# A minibinder against a stress-response A/B barrel protein, round by round

The surface this binder covers, on a bacterial stress-response A/B barrel domain-containing protein, consists of helical segments joined by a proline-containing loop, with strands alongside. It mixes aromatic and aliphatic side chains with polar ones. Every structure and effect described here is predicted, and none rests on measurement.

Target sequence: MTATAEEILMVCWALNEPEDEDQVRELTSAIEGQSEIPGVLTIEHGPRTKRVDWEGPDNQFDYAMVLTFDNFDSVRKYPPHPIHQHLVATIQRLGSDIRGFWIDPVRSCPPIRSVF

Starting minibinder, 93 residues: MDDEVRALFEGLGMPEEEYRRHYNAAEVGFNSLLASRGINLSPDDARRVQDALLRRPLRRARSAIQAVIAILEFFMQGFSEASLQEEIRRHAQ

Here is the predicted structure of the unmutated complex.
């Protein structure tokens, strides 16, 4: 039975050198390492799109990630996990202006595609 | 950890084993921040500043999960050099 997300964490931050491929690779490796943290169900991440160039959308970040968790017990265990601590240290060194958003997902019917 | 930080965690119903893990993670994160900024403090001064900074979000938290979230946000926010030096001056002297 597939676990359903109970909580969503969205985080975005600025990068000191967003065009430095070695630094971005180090960052993405740290982000993706979180797949080993118990209770982290999904990780989506990437740079702010450059395709959006009109006024209105927030453009005060360079990189973001979105995590889903299976339950709040997993959320309570997430901060002290060594993989998370490594990511925090990496972001602190390579970036700034971190903003985090916690979202309680609204449950809905399963996607129609999942019945194909 | 100072007595107020402990009391704040306990007042939110967080078991000692759990809040010690969070406190240790906060300590690692704060020392990593200091290192990234080239700031040298004695261990006692670093702990004093750290605990003063932790008290702020912990005092506002109304549940254990709110405290966890506030600690996460606190260490991810980062501090300007001037802001961090002001907190150091305030709490480490």
């Amino acid at each position: 039975m597939t676990a359903t997300a109970e909580e969503i964490l969205m985080v975005c931050w600025a990068l000191n050198e967003p065009e430095d491929e070695d630094q971005v690779r180090e960052l993405t490796s740290a982000i993706e390492g979180q797949s080993e943290i118990p209770g982290v169900l999904t990780i989506e991440h990437g740079p702010r799109t450059k395709r959006v160039d009109w006024e209105g959308p927030d453009n005060q970040f360079d990189y973001a990630m979105v995590l889903t968790f299976d339950n709040f017990d997993s959320v309570r265990k997430y901060p002290p996990h060594p993989i998370h601590q490594h990511l925090v240290a990496t972001i602190q060194r390579l970036g700034s202006d971190i903003r985090g958003f916690w979202i309680d997902p609204v449950r809905s019917c399963p996607p129609i595609r999942s019945v194909f | 950890m100072d007595d107020e930080v402990r009391a704040l965690f306990e007042g939110l119903g967080m078991p000692e084993e759990e809040y010690r893990r969070h406190y240790n993670a906060a300590e690692v994160g704060f020392n990593s921040l200091l290192a990234s900024r080239g700031i040298n403090l004695s261990p006692d001064d670093a702990r004093r500043v750290q605990d003063a900074l932790l008290r702020r979000p912990l005092r506002r938290a109304r549940s254990a999960i709110q405290a966890v979230i506030a600690i996460l946000e606190f260490f991810m926010q980062g501090f300007s050099e001037a802001s961090l030096q002001e907190e150091i001056r305030r709490h480490a002297q």

The binder meets this surface with helices 2 and 4. Helix 2 runs past target R76, P79, P80, Q85 and Q92. Helix 4 lays mostly hydrophobic side chains along a track from target F72 and V75, over Y78 and W102, to V11 and I98. Each round mutates the template, meaning the best design so far, and is compared with it.

## Round 1: M14A and A64M

Binder M14, in a loop, and A64, on helix 4, both graze target R76. Where these mutations are made, predicted affinity slips, and the template stays. The variant cannot be reliably placed on the target, so contacts offer no explanation.

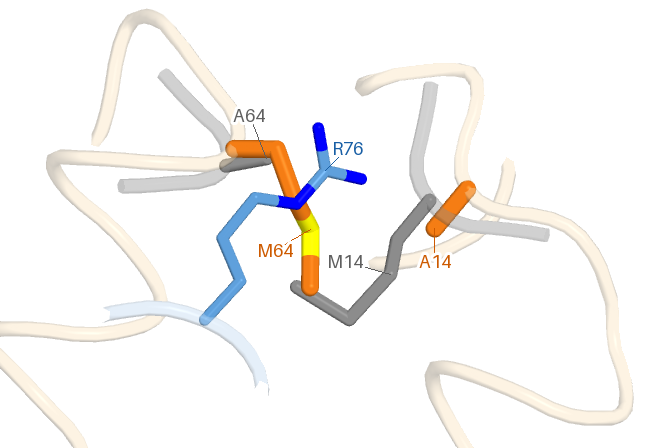
A64M and M14A near target R76, with old side chains gray, new ones orange and target residues blue. In every panel, a dashed line is a polar contact in that particular model; the text counts only contacts that most of the models share.

## Round 2: V68Q and E73S

On binder helix 4, V68 rests against target R76 and P79, while E73 has no stable partner. The binder with these mutations is predicted to underperform the template badly, and both are dropped. Its placement is uncertain, but a longer, polar glutamine may fit poorly where valine sits.

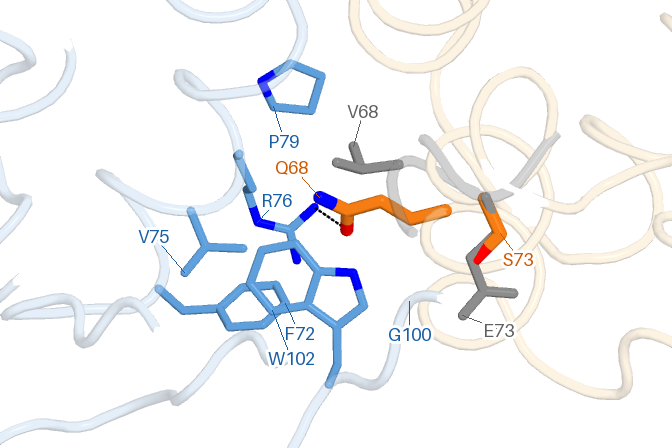
V68Q and E73S with target F72, V75, R76, P79, G100 and W102.

## Round 3: H22L and M76I

Binder H22, on helix 2, hydrogen-bonds to the backbone of target R76 and touches P79 and P80. Binder M76, on helix 4, contacts target V11 and I98. With both mutations, the binder is expected to grip about the same, so the template stays. Leucine keeps the proline contacts without the hydrogen bond, and isoleucine meets target I98 and R99. Hydrophobic packing may suffice at both sites.

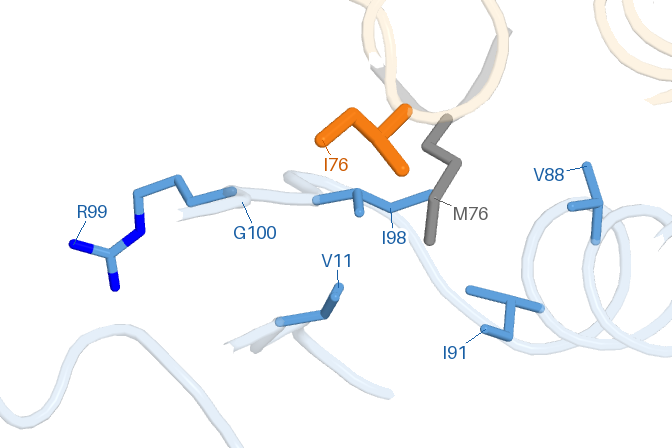
M76I among target V11, V88, I91, I98, R99 and G100.

## Round 4: R21K and F75N

Binder R21, on helix 2, leans on target P80, while F75, on helix 4, makes a backbone hydrogen bond with target Q92. The computed verdict is reduced binding, and neither mutation is kept. No dependable model of the complex emerges, leaving the cause open.

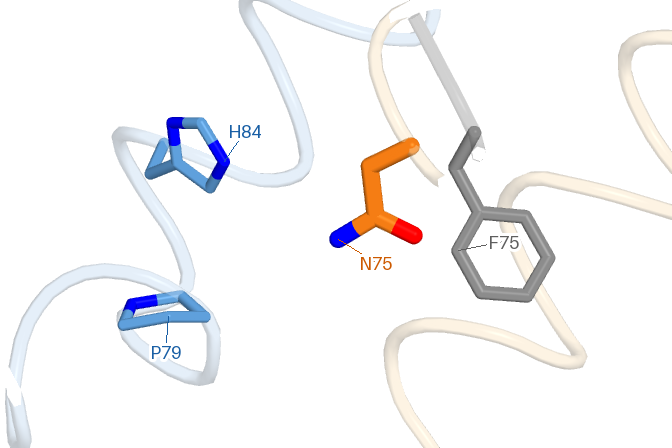
F75N beside target P79 and H84.

## Round 5: D51E and M76H

Binder D51, on helix 3, makes no lasting target contact, whereas M76 lies against target V11 and I98. The predicted effect on binding is strongly detrimental, and the template stands. The binding geometry is unresolved. A polar histidine on that greasy patch is the likelier culprit, though the pairing prevents a firm assignment.

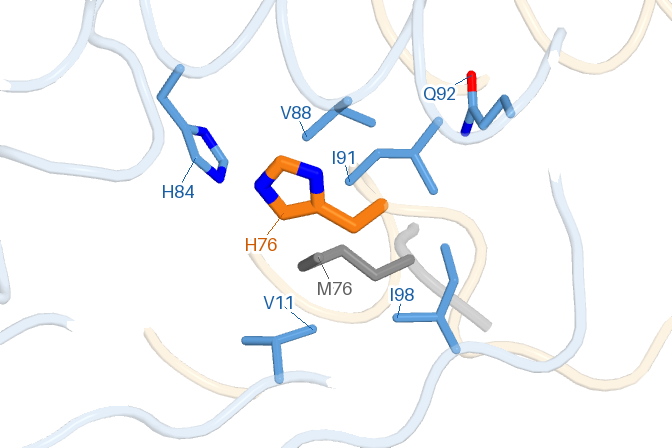
M76H, with the variant laid onto the earlier design's pose, among target V11, H84, V88, I91, Q92 and I98.

## Round 6: E18W and I65E

Binder E18, on helix 2, forms a salt bridge with target R76, and binder I65, on helix 4, nestles against target F72, V75 and R76. Think of this pair as a large downgrade to predicted binding; it is set aside. No trustworthy complex is available to inspect. Tryptophan cannot keep the salt bridge, and glutamate may fit position 65 poorly, so either could contribute.

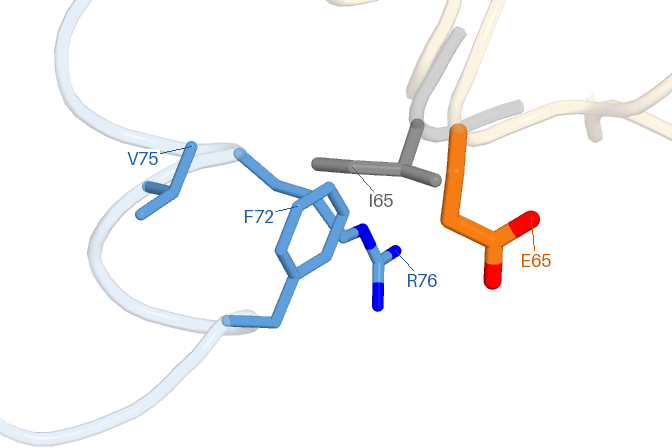
I65E beside target F72, V75 and R76.

## Round 7: A64S and F75Q

Binder A64 only brushes target R76, and binder F75 has its backbone hydrogen bond with target Q92. Where these mutations are made, predicted affinity climbs, and the variant becomes the template.

S64 now hydrogen-bonds to target R76. Q75 hydrogen-bonds to target H84 and the backbone of P79, and lies against P79 and V88, while binder A25 loses touch with target Q85. The added polar pairing plausibly explains the gain, although neither mutation can take the credit alone.

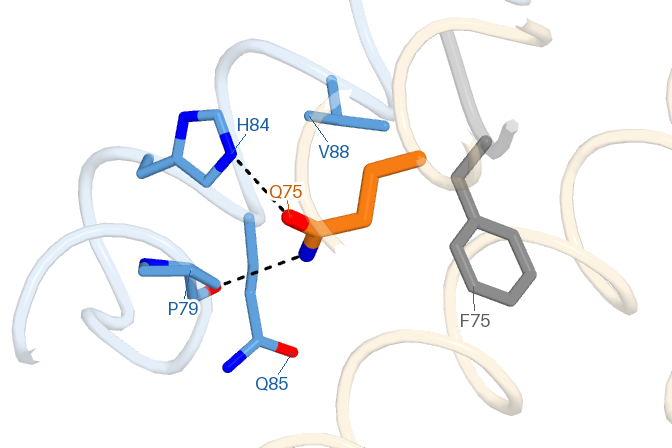
F75Q with target P79, H84, Q85 and V88.

## Round 8: A25V and G29H

On binder helix 2, A25 touches target P80, and G29 makes a backbone hydrogen bond with target Q92. The binder with these mutations is predicted to fall far short of the template, which is retained. Its position on the target is unclear. Both mutations enlarge very small residues, which may keep the helix from approaching closely.

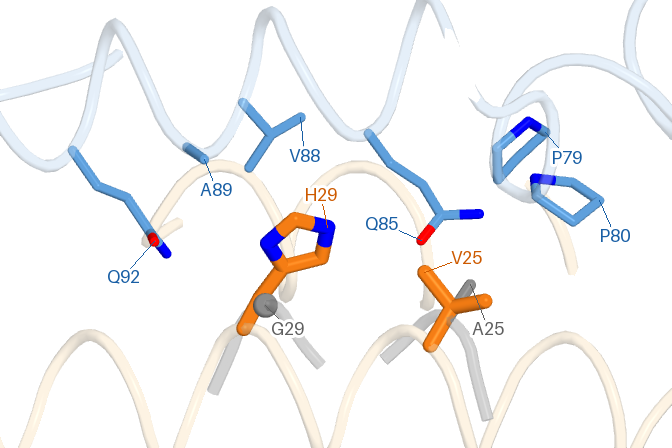
G29H and A25V with target P79, P80, Q85, V88, A89 and Q92.

## Round 9: I65D

Binder I65 makes nonpolar contact with target F72, V75 and R76. With I65D, the binder is predicted to grip the target far better, and this becomes the template.

Aspartate still touches target F72 and forms a salt bridge with R76. Binder V68 and I69 gain contact with target F72, and binder A25 regains target Q85, while binder L72 leaves target H84. Charge pairing probably helps, but glutamate carries the same charge and fares poorly in round 6. Either the shorter reach of aspartate matters, or E18W accounts for that loss.

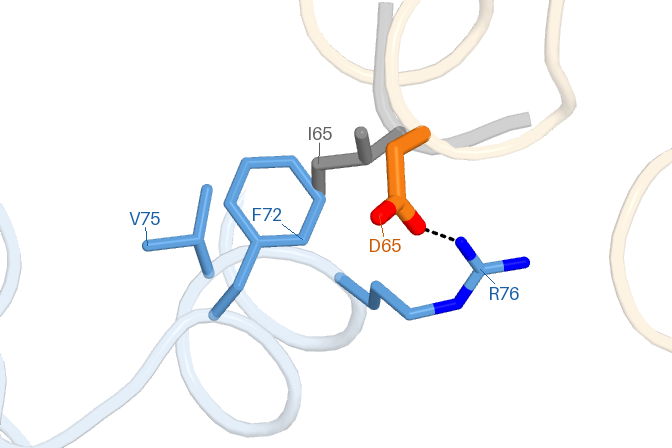
I65D beside target F72, V75 and R76.

## Round 10: E18Y

Binder E18 pairs its negative charge with target R76. The computed verdict on E18Y is reduced binding, so glutamate stays. Tyrosine lies against the arginine without a salt bridge. Binder S64 also loses its hydrogen bond to that arginine, and V68 parts from target F72 and V75, suggesting that the bridge helps hold nearby contacts in place.

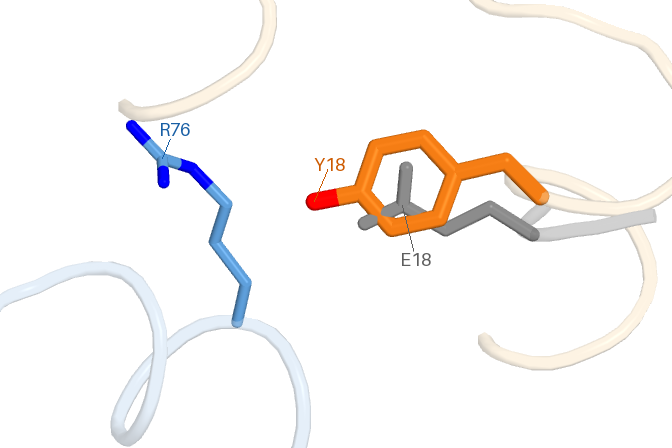
E18Y beside target R76.

## Round 11: L72Y and Q75F

On binder helix 4, L72 sits against target Y78, P79 and W102, while Q75 hydrogen-bonds to target H84 and the P79 backbone. The modelled effect on binding is detrimental, and the template is unchanged.

Y72 keeps leucine's partners, reaches target L9 and hydrogen-bonds to H84. F75 touches target P79 and V88 but lacks glutamine's hydrogen bonds, and binder V68 loses target F72 and V75. These losses apparently outweigh whatever the tyrosine adds.

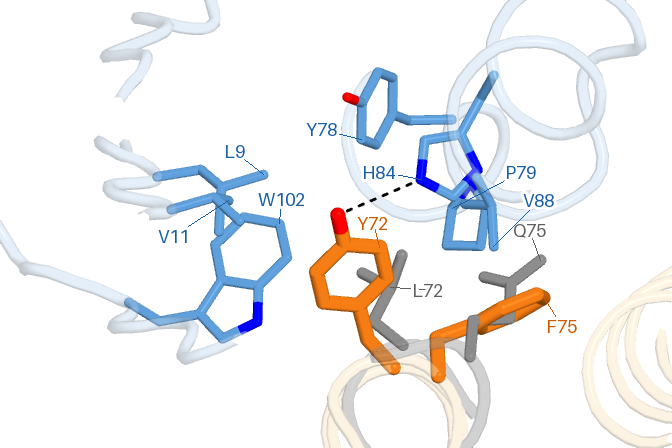
L72Y and Q75F with target L9, V11, Y78, P79, H84, V88 and W102.

## Round 12: I69K

Binder I69, on helix 4, contacts target F72 and W102. Think of I69K as a downgrade to predicted binding; isoleucine stays. Lysine touches the same residues and binder L72 regains target H84, so the contacts alone do not explain the decline. A branched, uncharged side chain may suit this aromatic surface better.

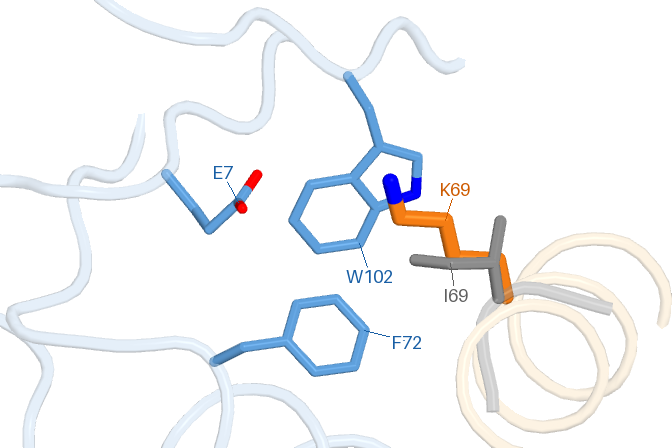
I69K with target E7, F72 and W102.

## Round 13: V68Y

Binder V68 is now surrounded by target F72, V75, R76 and P79. Where V68Y is made, predicted affinity falls steeply, and valine is retained. The variant has no reliable docked arrangement. The simplest inference is that tyrosine's ring is too large for the space.

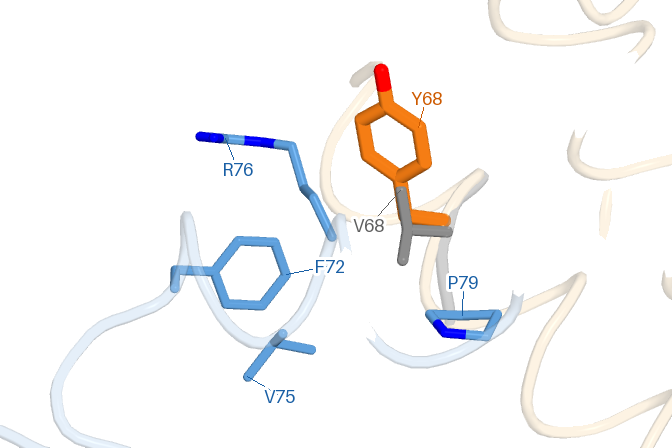
V68Y among target F72, V75, R76 and P79.

## Round 14: L33N and V68M

Binder L33, on helix 2, makes a backbone hydrogen bond with target Q92, and binder V68 occupies its niche between target F72 and P79. The binder with these mutations is expected to underperform the template by a wide margin and is discarded. Its placement is unsettled. L33N may contribute, but once again a larger residue at position 68 accompanies a large loss.

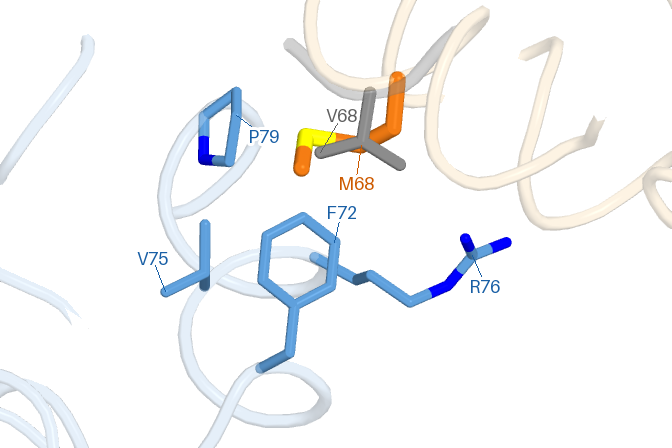
V68M among target F72, V75, R76 and P79.

## Round 15: R21A and L33I

Binder R21 rests on target P80, and binder L33 has its backbone hydrogen bond with target Q92. With these mutations, the binder is predicted to grip better, and both enter the template.

A21 still touches target P80, and I33 now presses against target Q92. Binder S32 gains contact with target A89, while target Q92 picks up binder S36 and trades a backbone hydrogen bond with binder G29 for one with Q75. Binder H22 and A25 lose target P80 and Q85, respectively. Helix 2 seems to settle differently, through either mutation or both.

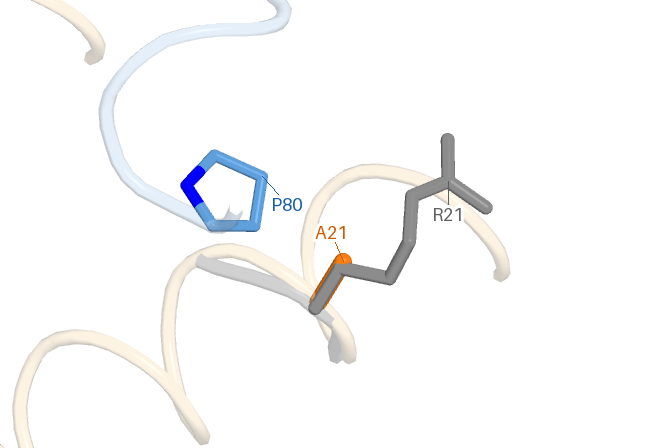
R21A beside target P80.

## Round 16: E73I

Binder E73 skims target G100 and W102. The computed verdict on E73I is reduced binding, so glutamate stays. Isoleucine finds no stable partner, binder S32 loses target A89, and binder L72 loses target P79. The cost may be indirect, arising from a shift in how the binder sits.

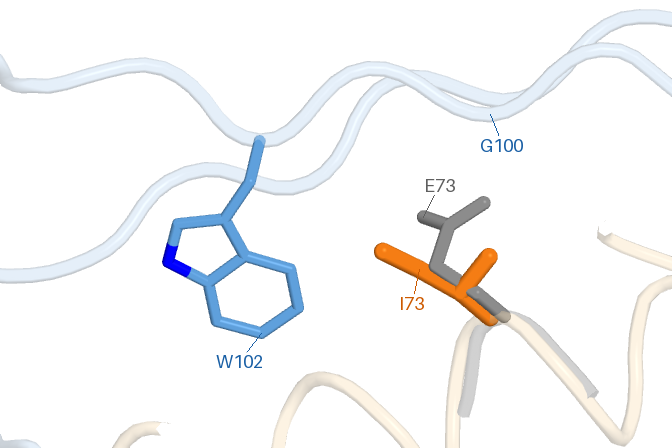
E73I near target G100 and W102.

## Round 17: H22L and A92V

Binder H22 hydrogen-bonds to the backbone of target R76 and touches P79. Binder A92, in a loop, has no consistent target contact. The predicted effect on binding is neutral, and the template stays. Leucine keeps the proline contact and V92 remains unengaged. As in round 3, the histidine's hydrogen bond appears replaceable.

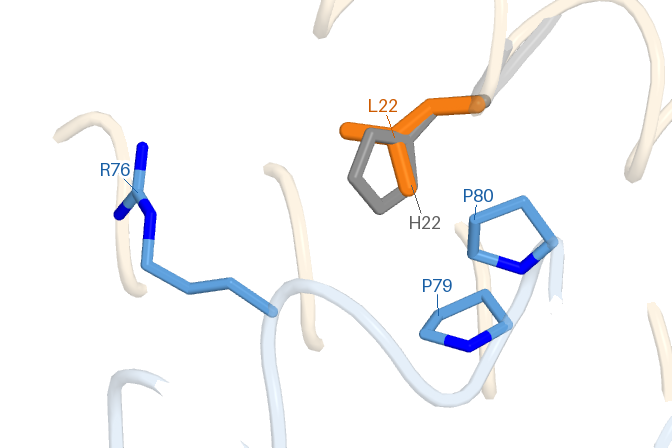
H22L with target R76, P79 and P80.

## Round 18: I69V and Q75R

Binder I69 lies on target F72 and W102, while binder Q75 has hydrogen bonds with target P79, H84 and Q92. Think of this pair as a severe downgrade to expected binding; neither is kept. Without a credible bound structure, the reasons are tentative: valine may underfill its site, and arginine may be too long to reproduce glutamine's bonds.

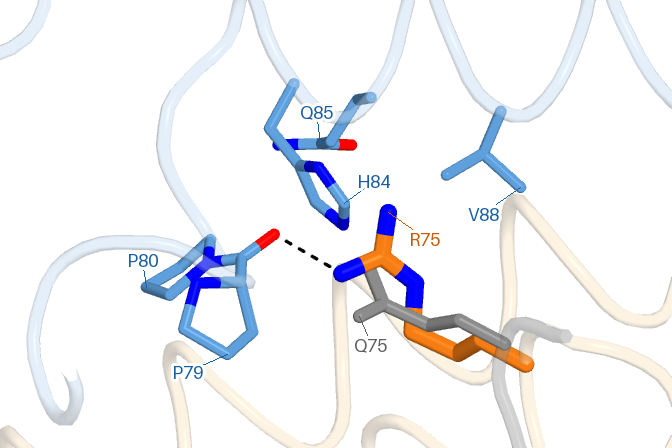
Q75R with target P79, P80, H84, Q85 and V88.

## Round 19: A25L and Q75V

Binder A25 touches target P80, and binder Q75 bonds to the nearby target P79 and H84, as well as Q92. Where these mutations are made, predicted affinity drops sharply, and the template holds. The bound arrangement is uncertain. Leucine may crowd the proline loop, and valine's side chain cannot form hydrogen bonds.

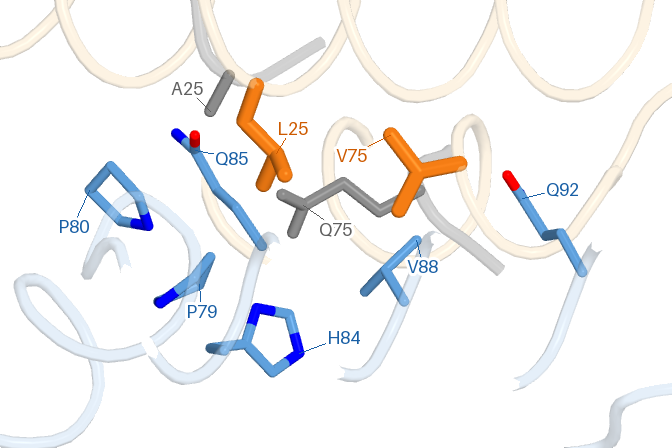
Q75V and A25L with target P79, P80, H84, Q85, V88 and Q92.

## The resulting design

The best of the series is the round 15 template, carrying R21A, L33I, A64S, I65D and F75Q. It is predicted to bind far better than the start, and its interface is modelled with confidence.

Final sequence: MDDEVRALFEGLGMPEEEYRAHYNAAEVGFNSILASRGINLSPDDARRVQDALLRRPLRRARSSDQAVIAILEFQMQGFSEASLQEEIRRHAQ

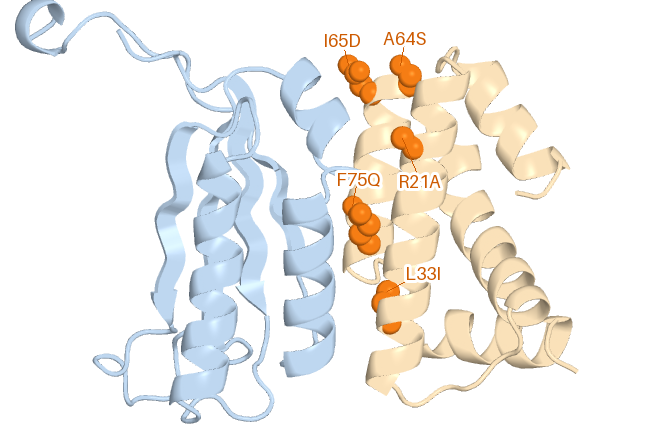
The whole final complex, with the target pale blue, the binder pale orange and side chains that differ from the start as orange spheres.

## What this target wants from a binder

The predictions favor polar partners around target R76: glutamate at binder position 18, aspartate at 65 and possibly serine at 64. They also favor glutamine at binder position 75, where it reaches target H84 and the P79 backbone, although that position is never varied alone.

Along the rest of helix 4, they favor modest hydrophobic side chains: binder V68 between target F72 and P79, binder I69 and L72 against target W102, and methionine or perhaps isoleucine at binder position 76 against target I98. On helix 2, the favored combination is small residues at 21, 25 and 29 with isoleucine at 33, while 22 accepts histidine or leucine.

The clearest things to avoid in the binder, by these predictions, are extra bulk at 68, loss of the acid at 18, lysine at 69 and isoleucine at 73. Paired mutations also caution against enlarging 25 or 29, placing histidine at 76, or giving up the glutamine at 75.